A binding site made of loops, with arginines and aspartates set among small and hydrophobic residues, poses an awkward chemical problem. A binder has to cover the nonpolar patches while accommodating charges of both signs and exposed backbone groups. Here that site belonged to an F5/8 type C domain-containing protein from Planctomycetota, and the binder was an antibody Fv. All the complexes were modeled, and every binding outcome was a prediction drawn from them, not a measurement.

Target sequence: MAWRERLLIGRPVDYNAAGMKGLWAWFLGCAIPLAGCGPVPLYAPSAGGYLGPSITPRRRWVLSGTLAGPALAVDGDLVTAARAARDQLDAHLIIDLKEPCVFQSVIIDHGAAAGGHCRLVALDTSVDGTRWRRRYAAAGTRRVTVLCLPEVVLARYVRLRCVVPGPGRWTIAEVYLQ

Starting Fv: VH: QVQLKQSDAELVKPGASVKISCKASGYTFTDYLLHWVKQKPEQGLDWIGYIYPEMGNTKYNEKFKDKVTLTADKSSSTASMHLNSLTSEDSAVYFCKRDSRKEHYWGQGTTLTVSS VL: DILMTQSHKFMSTSVGDRVSITCKASQDLYDDLAWYQQKPGRSPKVLIYSASKRHTGVPDRFTGSGSGTDFTLTISNVQSEDLTDYFCQQIKTDRLTFGVGTKLELK

Predicted complex (target, then binder):
């Protein structure tokens, strides 16, 4: 079945980050029945929860796409960010993980700026960088958007697309996979 | 309210270079991409590229990559397109535009004539 | 890149007629298409966005339709000021591509 980029596919998950409550709220929608997407610390390898290759270190990732400053989304500094122009057509970020990895969630920290999220964000994946499969789409939230996938995916390339613009410029201060 | 005001028509000799400017007003210049488009009467519209003024990053159509350089000056809210090594094939009307799904703002156009 | 094709470069019509201009995309756009009117010596003016939504101030006689790869601009009750150029633009990607245009001429 072909994906439609402007259609919402799957279940939206809303999260807000704030202190200790923010971490729990971050996992709240993911803690509901779907294994593999919850408050599990990243210290454990995927051997107990996920089959397949571990996620590569972020320092190895190569970022591209249409956002300005794509590498700023993985530099470890919440003051810097990859950013879209307002109402930018085809606003997306591509992450080359360098090797196929298994994961079940994507975590986007928009930083301190208000309105850095988009109203609808979509996740596409690829193993070869040319053929893409839509995996999920959900409403974005301030300050942190979490995409909790219904199942584990294997991919080398991850593409995040802002399908419906938010109140400001789409801003990705940091991005993580789990 | 949004206005894109382009520089005046240019008449230049082959081999020369030219700079066409686009001054933006009525919106926050650094918030939006600014595109450039070439129009020849019987060849339609060709997208040249864009600049994102906040960071100065650009994207070019491969046809124009070696012909065109896009810049932006935040302090004057002015984008510029520099064309080098002009030939008669560069004679056209050039537009700047701010584009989105709904709003499509165009400059008035700058006619470039390269005398043969 | 997404190729935009307008099959008719010229179309003859009369004041009061109904005319339809077509645009075909090489890829599925869903509804990410805009229509422009351009008068000689002027910059383009947007008529239709999102395939079928009339831009502010555009007369009701201009109607956009279609989705996917096949799109139509219909002008009902053609007026003399409508005898000019019309072209489409895909608005799906940040690499802008345009139809070559269709010129409406009198009779």
């Amino acid at each position: 079945m072909a994906w439609r980029e402007r259609l919402l596919i799957g279940r939206p998950v809303d999260y807000n980050a704030a202190g200790m409550k923010g971490l729990w709220a971050w996992f709240l929608g993911c803690a509901i029945p779907l294994a593999g997407c919850g408050p599990v610390p990243l210290y454990a390898p995927s051997a107990g929860g996920y089959l397949g290759p571990s996620i590569t270190p972020r320092r190895r990732w190569v970022l591209s796409g249409t956002l300005a400053g794509p590498a700023l989304a993985v530099d470890g500094d919440l003051v810097t960010a990859a950013r879209a122009a307002r109402d930018q057509l085809d606003a997306h970020l591509i992450i080359d993980l360098k090797e196929p990895c298994v994961f079940q969630s994507v975590i986007i920290d928009h930083g301190a700026a208000a309105g850095g999220h988009c109203r609808l964000v979509a996740l596409d994946t690829s193993v070869d960088g040319t053929r893409w499969r839509r995996r999920y789409a959900a409403a974005g939230t301030r300050r942190v958007t979490v995409l909790c996938l219904p199942e584990v995916v294997l991919a080398r390339y991850v593409r995040l697309r802002c399908v419906v613009p938010g109140p400001g410029r789409w801003t990705i201060a940091e991005v993580y996979l789990q | 309210q949004v206005q894109l005001k382009q520089s005046d028509a240019e008449l230049v000799k082959p081999g020369a270079s030219v700079k066409i400017s686009c001054k933006a007003s009525g919106y926050t210049f650094t918030d939006y991409l600014l595109h450039w488009v070439k129009q020849k009467p019987e060849q339609g519209l060709d997208w040249i590229g864009y600049i994102y003024p906040e960071m100065g990053n650009t994207k070019y159509n491969e046809k124009f990559k070696d012909k065109v350089t896009l810049t932006a000056d935040k302090s004057s809210s002015t984008a510029s397109m520099h064309l080098n090594s002009l030939t008669s094939e560069d004679s056209a009307v050039y537009f700047c535009k701010r584009d989105s799904r709904k709003e499509h703002y165009w400059g008035q156009g700058t006619t470039l004539t390269v005398s043969s | 890149d997404i190729l935009m094709t307008q099959s008719h470069k010229f179309m003859s019509t009369s004041v009061g007629d109904r005319v339809s201009i077509t645009c075909k995309a090489s890829q599925d756009l869903y509804d990410d298409l805009a229509w422009y009117q351009q008068k000689p010596g002027r910059s383009p003016k947007v008529l239709i966005y999102s395939a079928s939504k009339r831009h502010t101030g555009v007369p009701d006689r201009f109607t956009g339709s279609g989705s996917g790869t096949d799109f139509t601009l219909t002008i009902s009750n053609v007026q003399s000021e409508d005898l000019t150029d019309y072209f489409c633009q895909q608005i799906k990607t940040d690499r802008l591509t345009f139809g070559v245009g269709t010129k409406l001429e009198l009779k």

Heavy-chain residues carry the prefix H:, light-chain residues L:, and target residues none. Numbering runs sequentially along each chain and follows no antibody scheme.

In the starting model, H:D31 and H:Y32 of CDR-H1 rested on R86, while H:L33 lay against A85 and Q88. From CDR-H2, H:Y52 covered A68, A84 and A85, and H:E54 formed salt bridges with R83 and R169. In CDR-L3, L:I91 met L89, and L:D94 sat near the like-charged D90. Each round was compared with the working design, the best one up to that point.

Where H:Y32L and H:Y50W were made together, predicted affinity fell steeply. H:Y32 had lain against R86, whereas H:Y50 only grazed T66 and Q88. The variant could not be placed reliably on the target, so lost packing at one position could not be told apart from added bulk at the other.

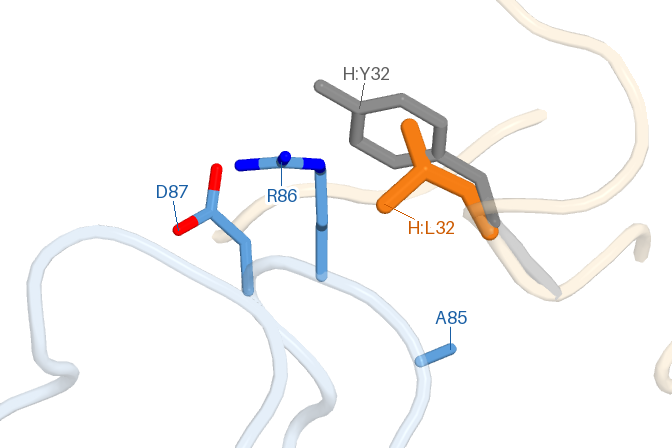
H:Y32L is overlaid on the starting pose near A85, R86 and D87, with the old side chain gray, the new one orange and the target's residues blue. Dashes in these pictures mark polar contacts in a single prediction; the text goes by what most predictions agree on, which may be fewer bonds.

Predicted affinity for the H:Y32E variant went far down. Glutamate might look like a natural partner for R86, but no dependable pose emerged. An aromatic ring gives an arginine a broad face to lie on, and a carboxylate probably could not replace that, especially with the acidic D87 next door.

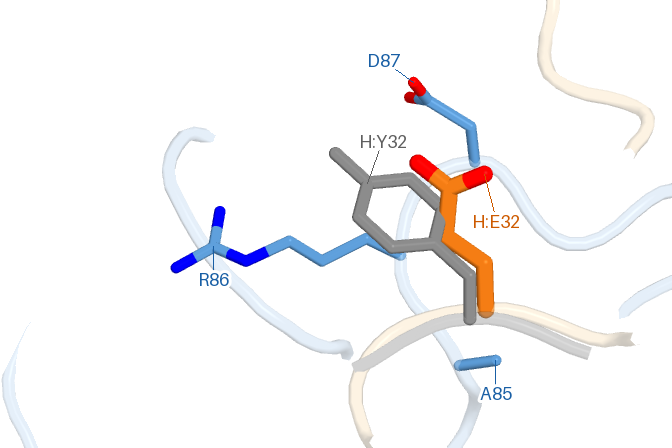
H:Y32E is overlaid on the starting pose beside A85, R86 and D87.

The H:K59Y variant was predicted to be much less able to bind. This CDR-H2 lysine had only brushed T66, yet exchanging it for a rigid, neutral ring left the pose uncertain. So light a contact did not explain the result.

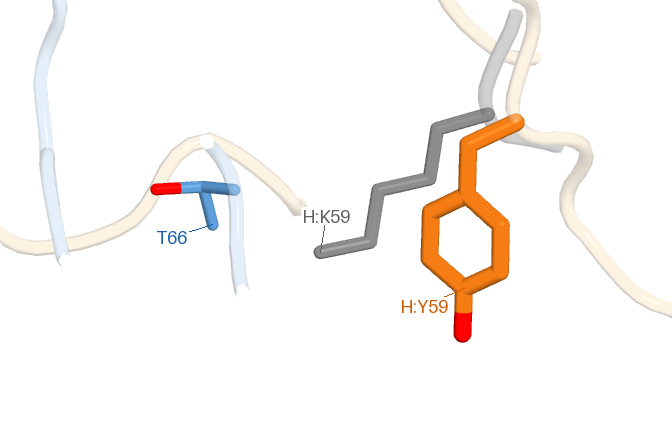
H:K59Y is overlaid on the starting pose near T66.

H:D99N seemed to enhance modeled affinity greatly, and the variant became the working design. Old and new side chains alike made only glancing contact with D87 and L89 from CDR-H3. Around them, however, H:Y32 and H:S100 gained packing on D87, H:D31 settled against R169, and the like-charge encounter between L:D94 and D90 disappeared. Asparagine keeps the shape of aspartate without its charge, so the edit plausibly relieved repulsion from D87 and let the loops fit more closely.

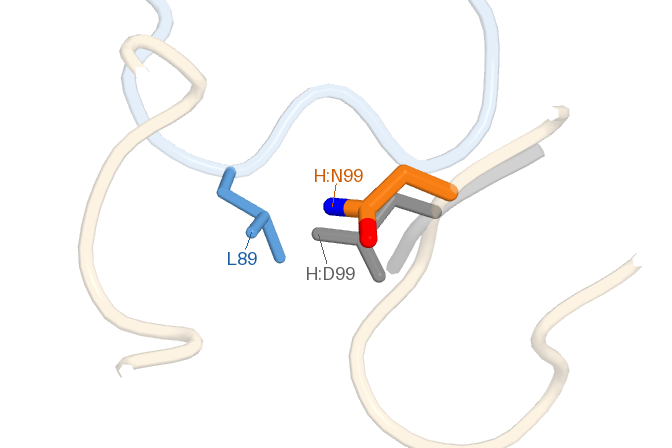
H:D99N is shown with L89.

With L:D94K, the binder's computed affinity dropped sharply. In the working design, L:D94 lay against Q88 and L89 and hydrogen-bonded to the backbone of L89 and D90. The lysine variant had no reliable pose. Although a positive charge near D90 looks attractive, lysine cannot accept hydrogen bonds from backbone amides, which was probably the aspartate's job.

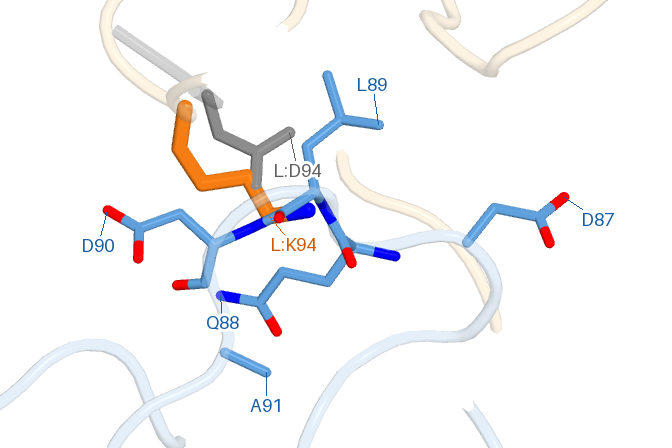
L:D94K is overlaid on the working design's pose beside D87, Q88, L89, D90 and A91.

Predicted affinity for H:L33W was much lower. The leucine had nestled against A85 and Q88, and with tryptophan the model found no trustworthy arrangement. The indole may have been too large for that space.

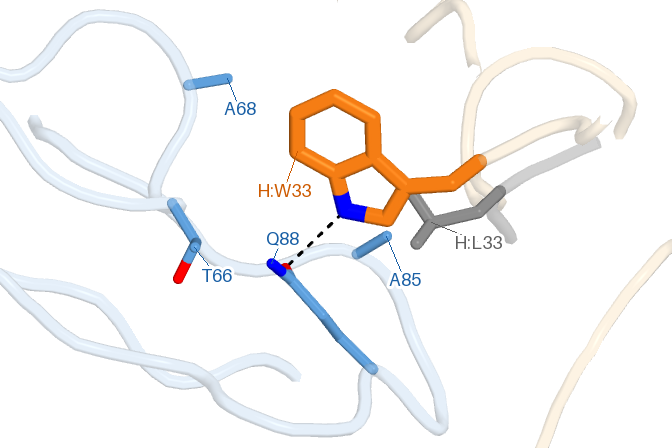
H:L33W is shown among T66, A68, A85 and Q88.

The variant combining H:Y32D and L:T93L was expected to bind far less well. H:Y32 had by then been covering both R86 and D87, while L:T93 lay at the fringe of L89 and D90. The pose became uncertain. Trading the ring for an acid beside D87 echoed the glutamate result, but the light-chain edit could also have contributed.

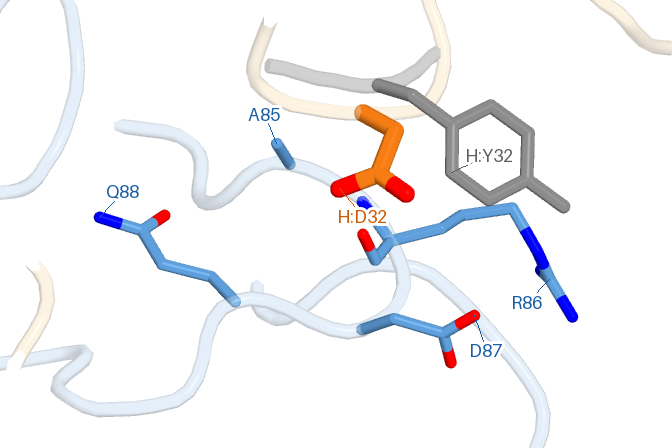
H:Y32D is overlaid on the working design's pose near A85, R86, D87 and Q88.

H:Y32G appeared to diminish predicted affinity severely. Glycine removed the side chain that had covered R86 and D87, and again no convincing pose formed. Since this edit added no charge, the loss of the ring looked like the common thread at this position, although glycine may also have loosened the loop.

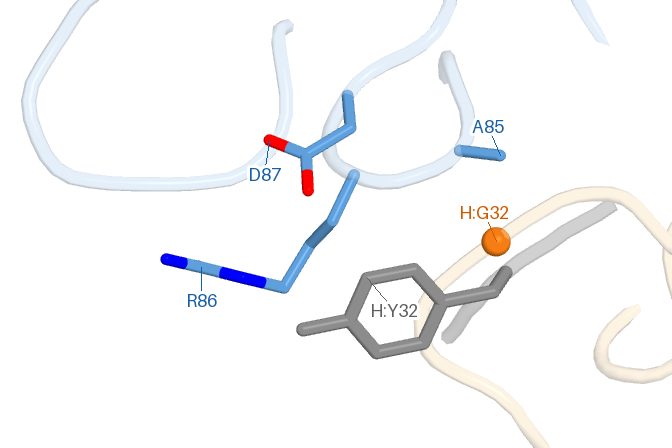
H:Y32G is overlaid on the working design's pose beside A85, R86 and D87.

Where L:D94L was made, modeled affinity fell a long way. Leucine resembles aspartate in outline, but its side chain cannot hydrogen-bond, and it kept no stable contact with the target. The pose shifted, with H:D31 losing its packing on R86 and R169 and H:Y52 its bond to the A84 backbone. This suggested that a polar anchor in the light chain helped to position the heavy chain too.

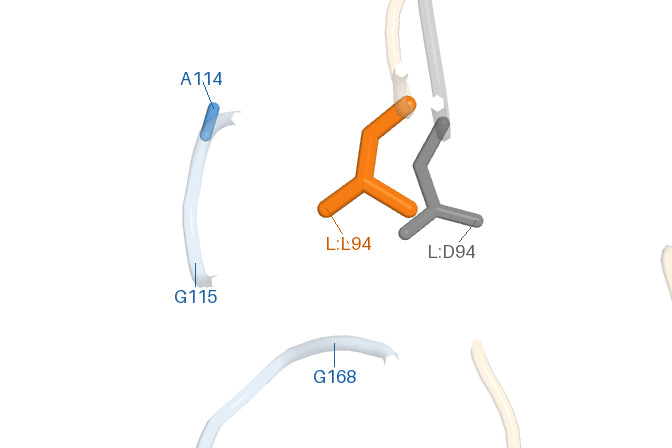
L:D94L is shown near A114, G115 and G168, with the earlier binder overlaid on the new pose.

Predicted affinity for the pairing of H:L33I with L:D94Y went down. Isoleucine retained the contacts with A85 and Q88. The tyrosine lay against T66, D90 and H92 and had a backbone hydrogen bond with D90, but it gave up the aspartate's hold on Q88 and L89. H:K59 gained a bond to the G65 backbone and L:I91 packed against L89, while H:D31 lost its packing on R169. The new contacts apparently did not compensate, though neither edit was tested alone.

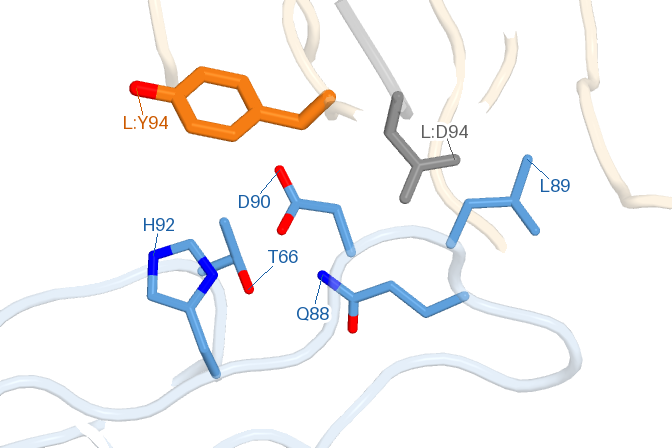
L:D94Y is shown with T66, Q88, L89, D90 and H92.

The H:T30S variant was predicted to be better able to bind, and it became the working design. The edit removed a methyl group from a CDR-H1 residue that only skimmed R169, before and after. Elsewhere, H:D31 lost packing on R86 and H:M55 on G69, so the contacts offered no explanation for the gain.

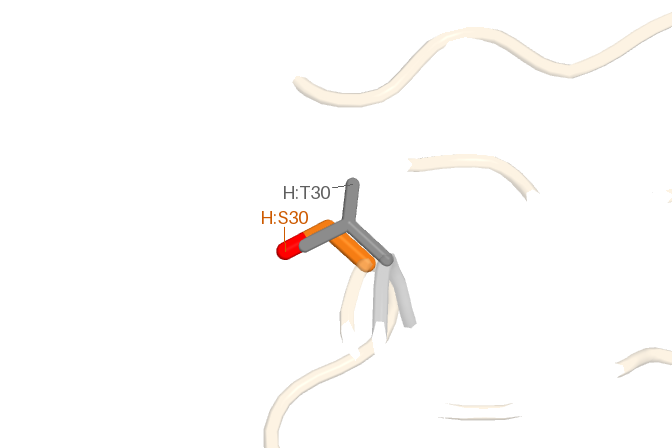
H:T30S is shown with no target residue close enough to be drawn.

L:I91G seemed to reduce computed affinity. The isoleucine was by then only marginally in touch with L89, as was the glycine, but H:Y32 lost its packing on D87. The larger side chain may have supported the arrangement of the binding loops indirectly.

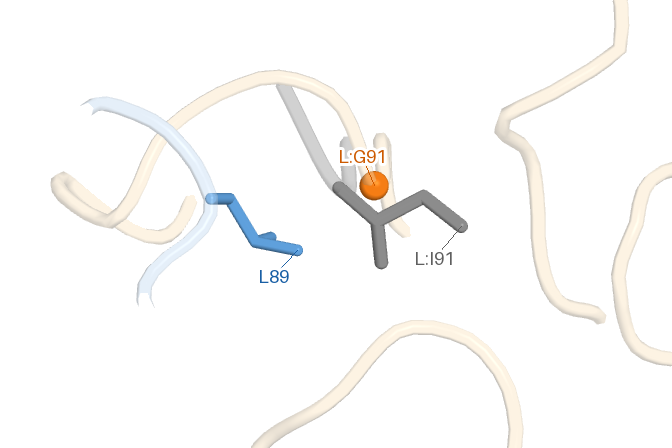
L:I91G is shown beside L89.

When H:M55E and L:D31K were made together, predicted affinity climbed, and both were carried into the working design. The glutamate kept the methionine's contact with A68 and added a salt bridge to R169. H:D31 gave up salt bridges with R86 and R169 but regained packing on R86, and H:Y52 traded its bond to the A84 backbone for bonds to Q88 and the T66 backbone. L:K31, in CDR-L1, made no lasting target contact, nor had the aspartate. The new ion pair was an appealing explanation, but the two edits could not be credited separately.

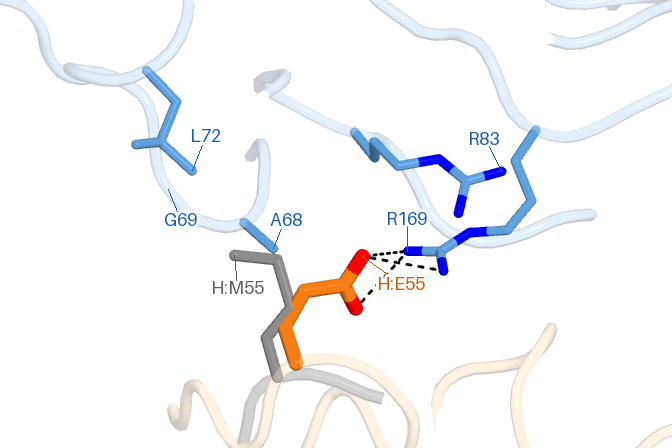
H:M55E is shown among A68, G69, L72, R83 and R169.

Predicted affinity for H:Y52W declined. The tyrosine had covered L67, A68, A85 and Q88 and hydrogen-bonded to T66 and Q88. Tryptophan lost those bonds and lay against A68, R83, A84, A85 and R169. H:E55 lost its contacts with A68 and R169, although H:D31 and H:E54 gained salt bridges with R169 and R83, respectively. The larger ring may have crowded out its neighbor.

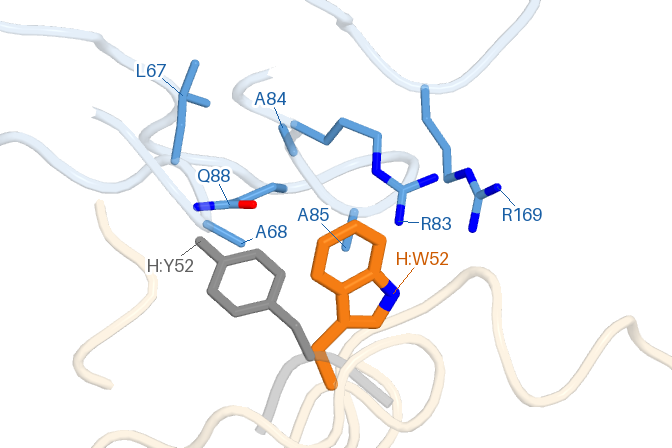
H:Y52W is shown with L67, A68, R83, A84, A85, Q88 and R169.

The H:Y52L variant was expected to be about as able to bind, and the working design stayed unchanged. Leucine met only A85 and made none of the tyrosine's hydrogen bonds, yet H:E55 kept its contacts. Tyrosine's many interactions therefore seemed dispensable, which pointed to bulk as the likelier trouble with tryptophan.

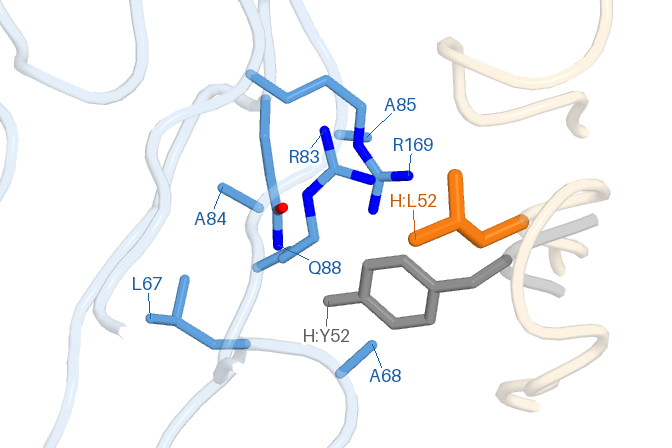
H:Y52L is shown with L67, A68, R83, A84, A85, Q88 and R169.

H:N99D appeared to weaken modeled affinity drastically. The restored aspartate still only grazed D87 and L89, while H:Y52 switched its hydrogen bonds from T66 and Q88 to A84 and R169. This reversal supported the earlier inference: a negative charge near D87 can be costly even without close contact.

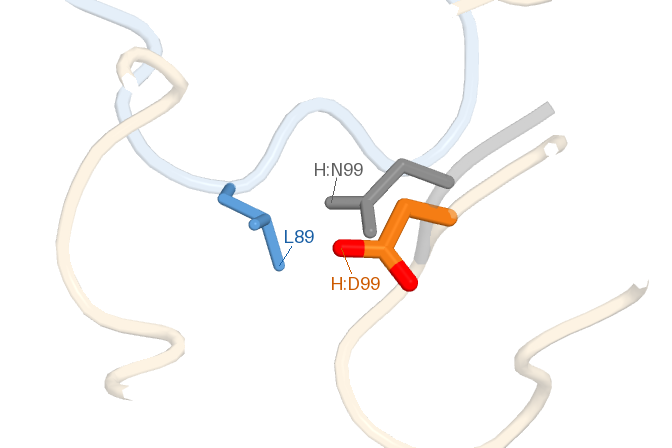
H:N99D is shown with L89.

Where L:D94S was made, predicted affinity dropped heavily. Serine kept a hydrogen bond to the L89 backbone but lost the bond to D90 and the packing on Q88 and L89, and H:Y52 again swung toward A84. A small hydroxyl apparently could do only part of the carboxylate's work.

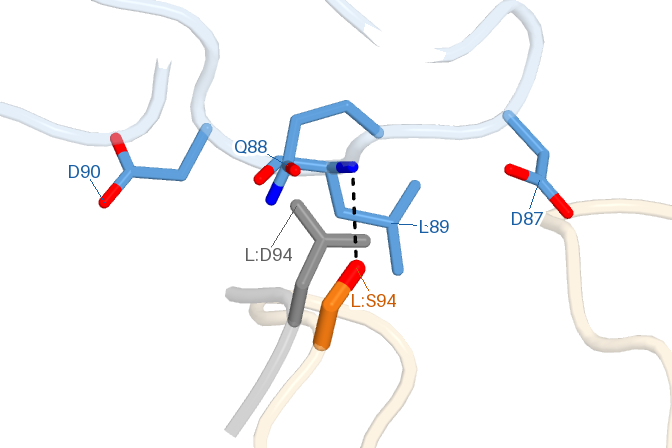
L:D94S is shown beside D87, Q88, L89 and D90.

The best design overall carried H:T30S, H:M55E, H:D99N and L:D31K. It had a confidently modeled interface and was predicted to bind far better than the starting Fv.

Final Fv: VH: QVQLKQSDAELVKPGASVKISCKASGYTFSDYLLHWVKQKPEQGLDWIGYIYPEEGNTKYNEKFKDKVTLTADKSSSTASMHLNSLTSEDSAVYFCKRNSRKEHYWGQGTTLTVSS VL: DILMTQSHKFMSTSVGDRVSITCKASQDLYKDLAWYQQKPGRSPKVLIYSASKRHTGVPDRFTGSGSGTDFTLTISNVQSEDLTDYFCQQIKTDRLTFGVGTKLELK

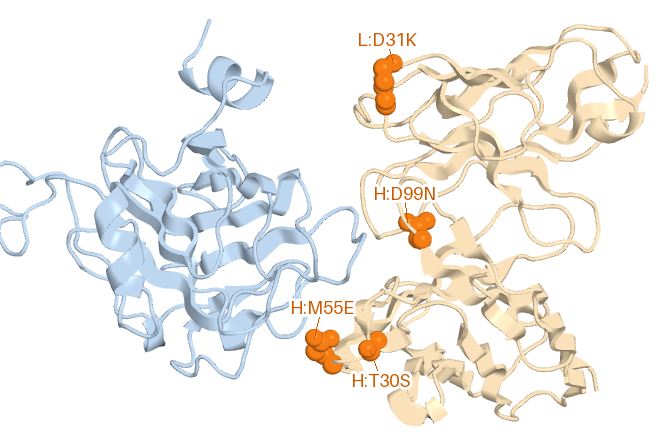
The whole final complex is shown with the target pale blue, the binder pale orange and the side chains that differ from the start as orange spheres.

Taken together, the predictions favored a binder that gripped the loop from A85 to D90 with both chains. That meant an aromatic ring at H:Y32 over R86 and D87, a medium-sized aliphatic side chain at H:L33 against A85 and Q88, and a short carboxylate at L:D94 bonding to the backbone of L89 and D90. H:D31 added a backbone hydrogen bond with R86. Near D87, the neutral amide of H:N99 was strongly preferred to an acid, and in the final model H:R98 formed a salt bridge with D87, H:S100 lay against it and H:R101 covered L89. On the other flank, H:E55 suited A68 and R169, though it was tested only alongside L:K31, and H:Y52 could give way to leucine. The small H:S30 was favored for unclear reasons.

The predictions argued against removing the ring of H:Y32, replacing L:D94, putting tryptophan at H:L33 or H:Y52, or restoring an acid at H:N99. They also disfavored H:K59Y and L:I91G, a reminder that a residue with little direct contact is not necessarily free to change.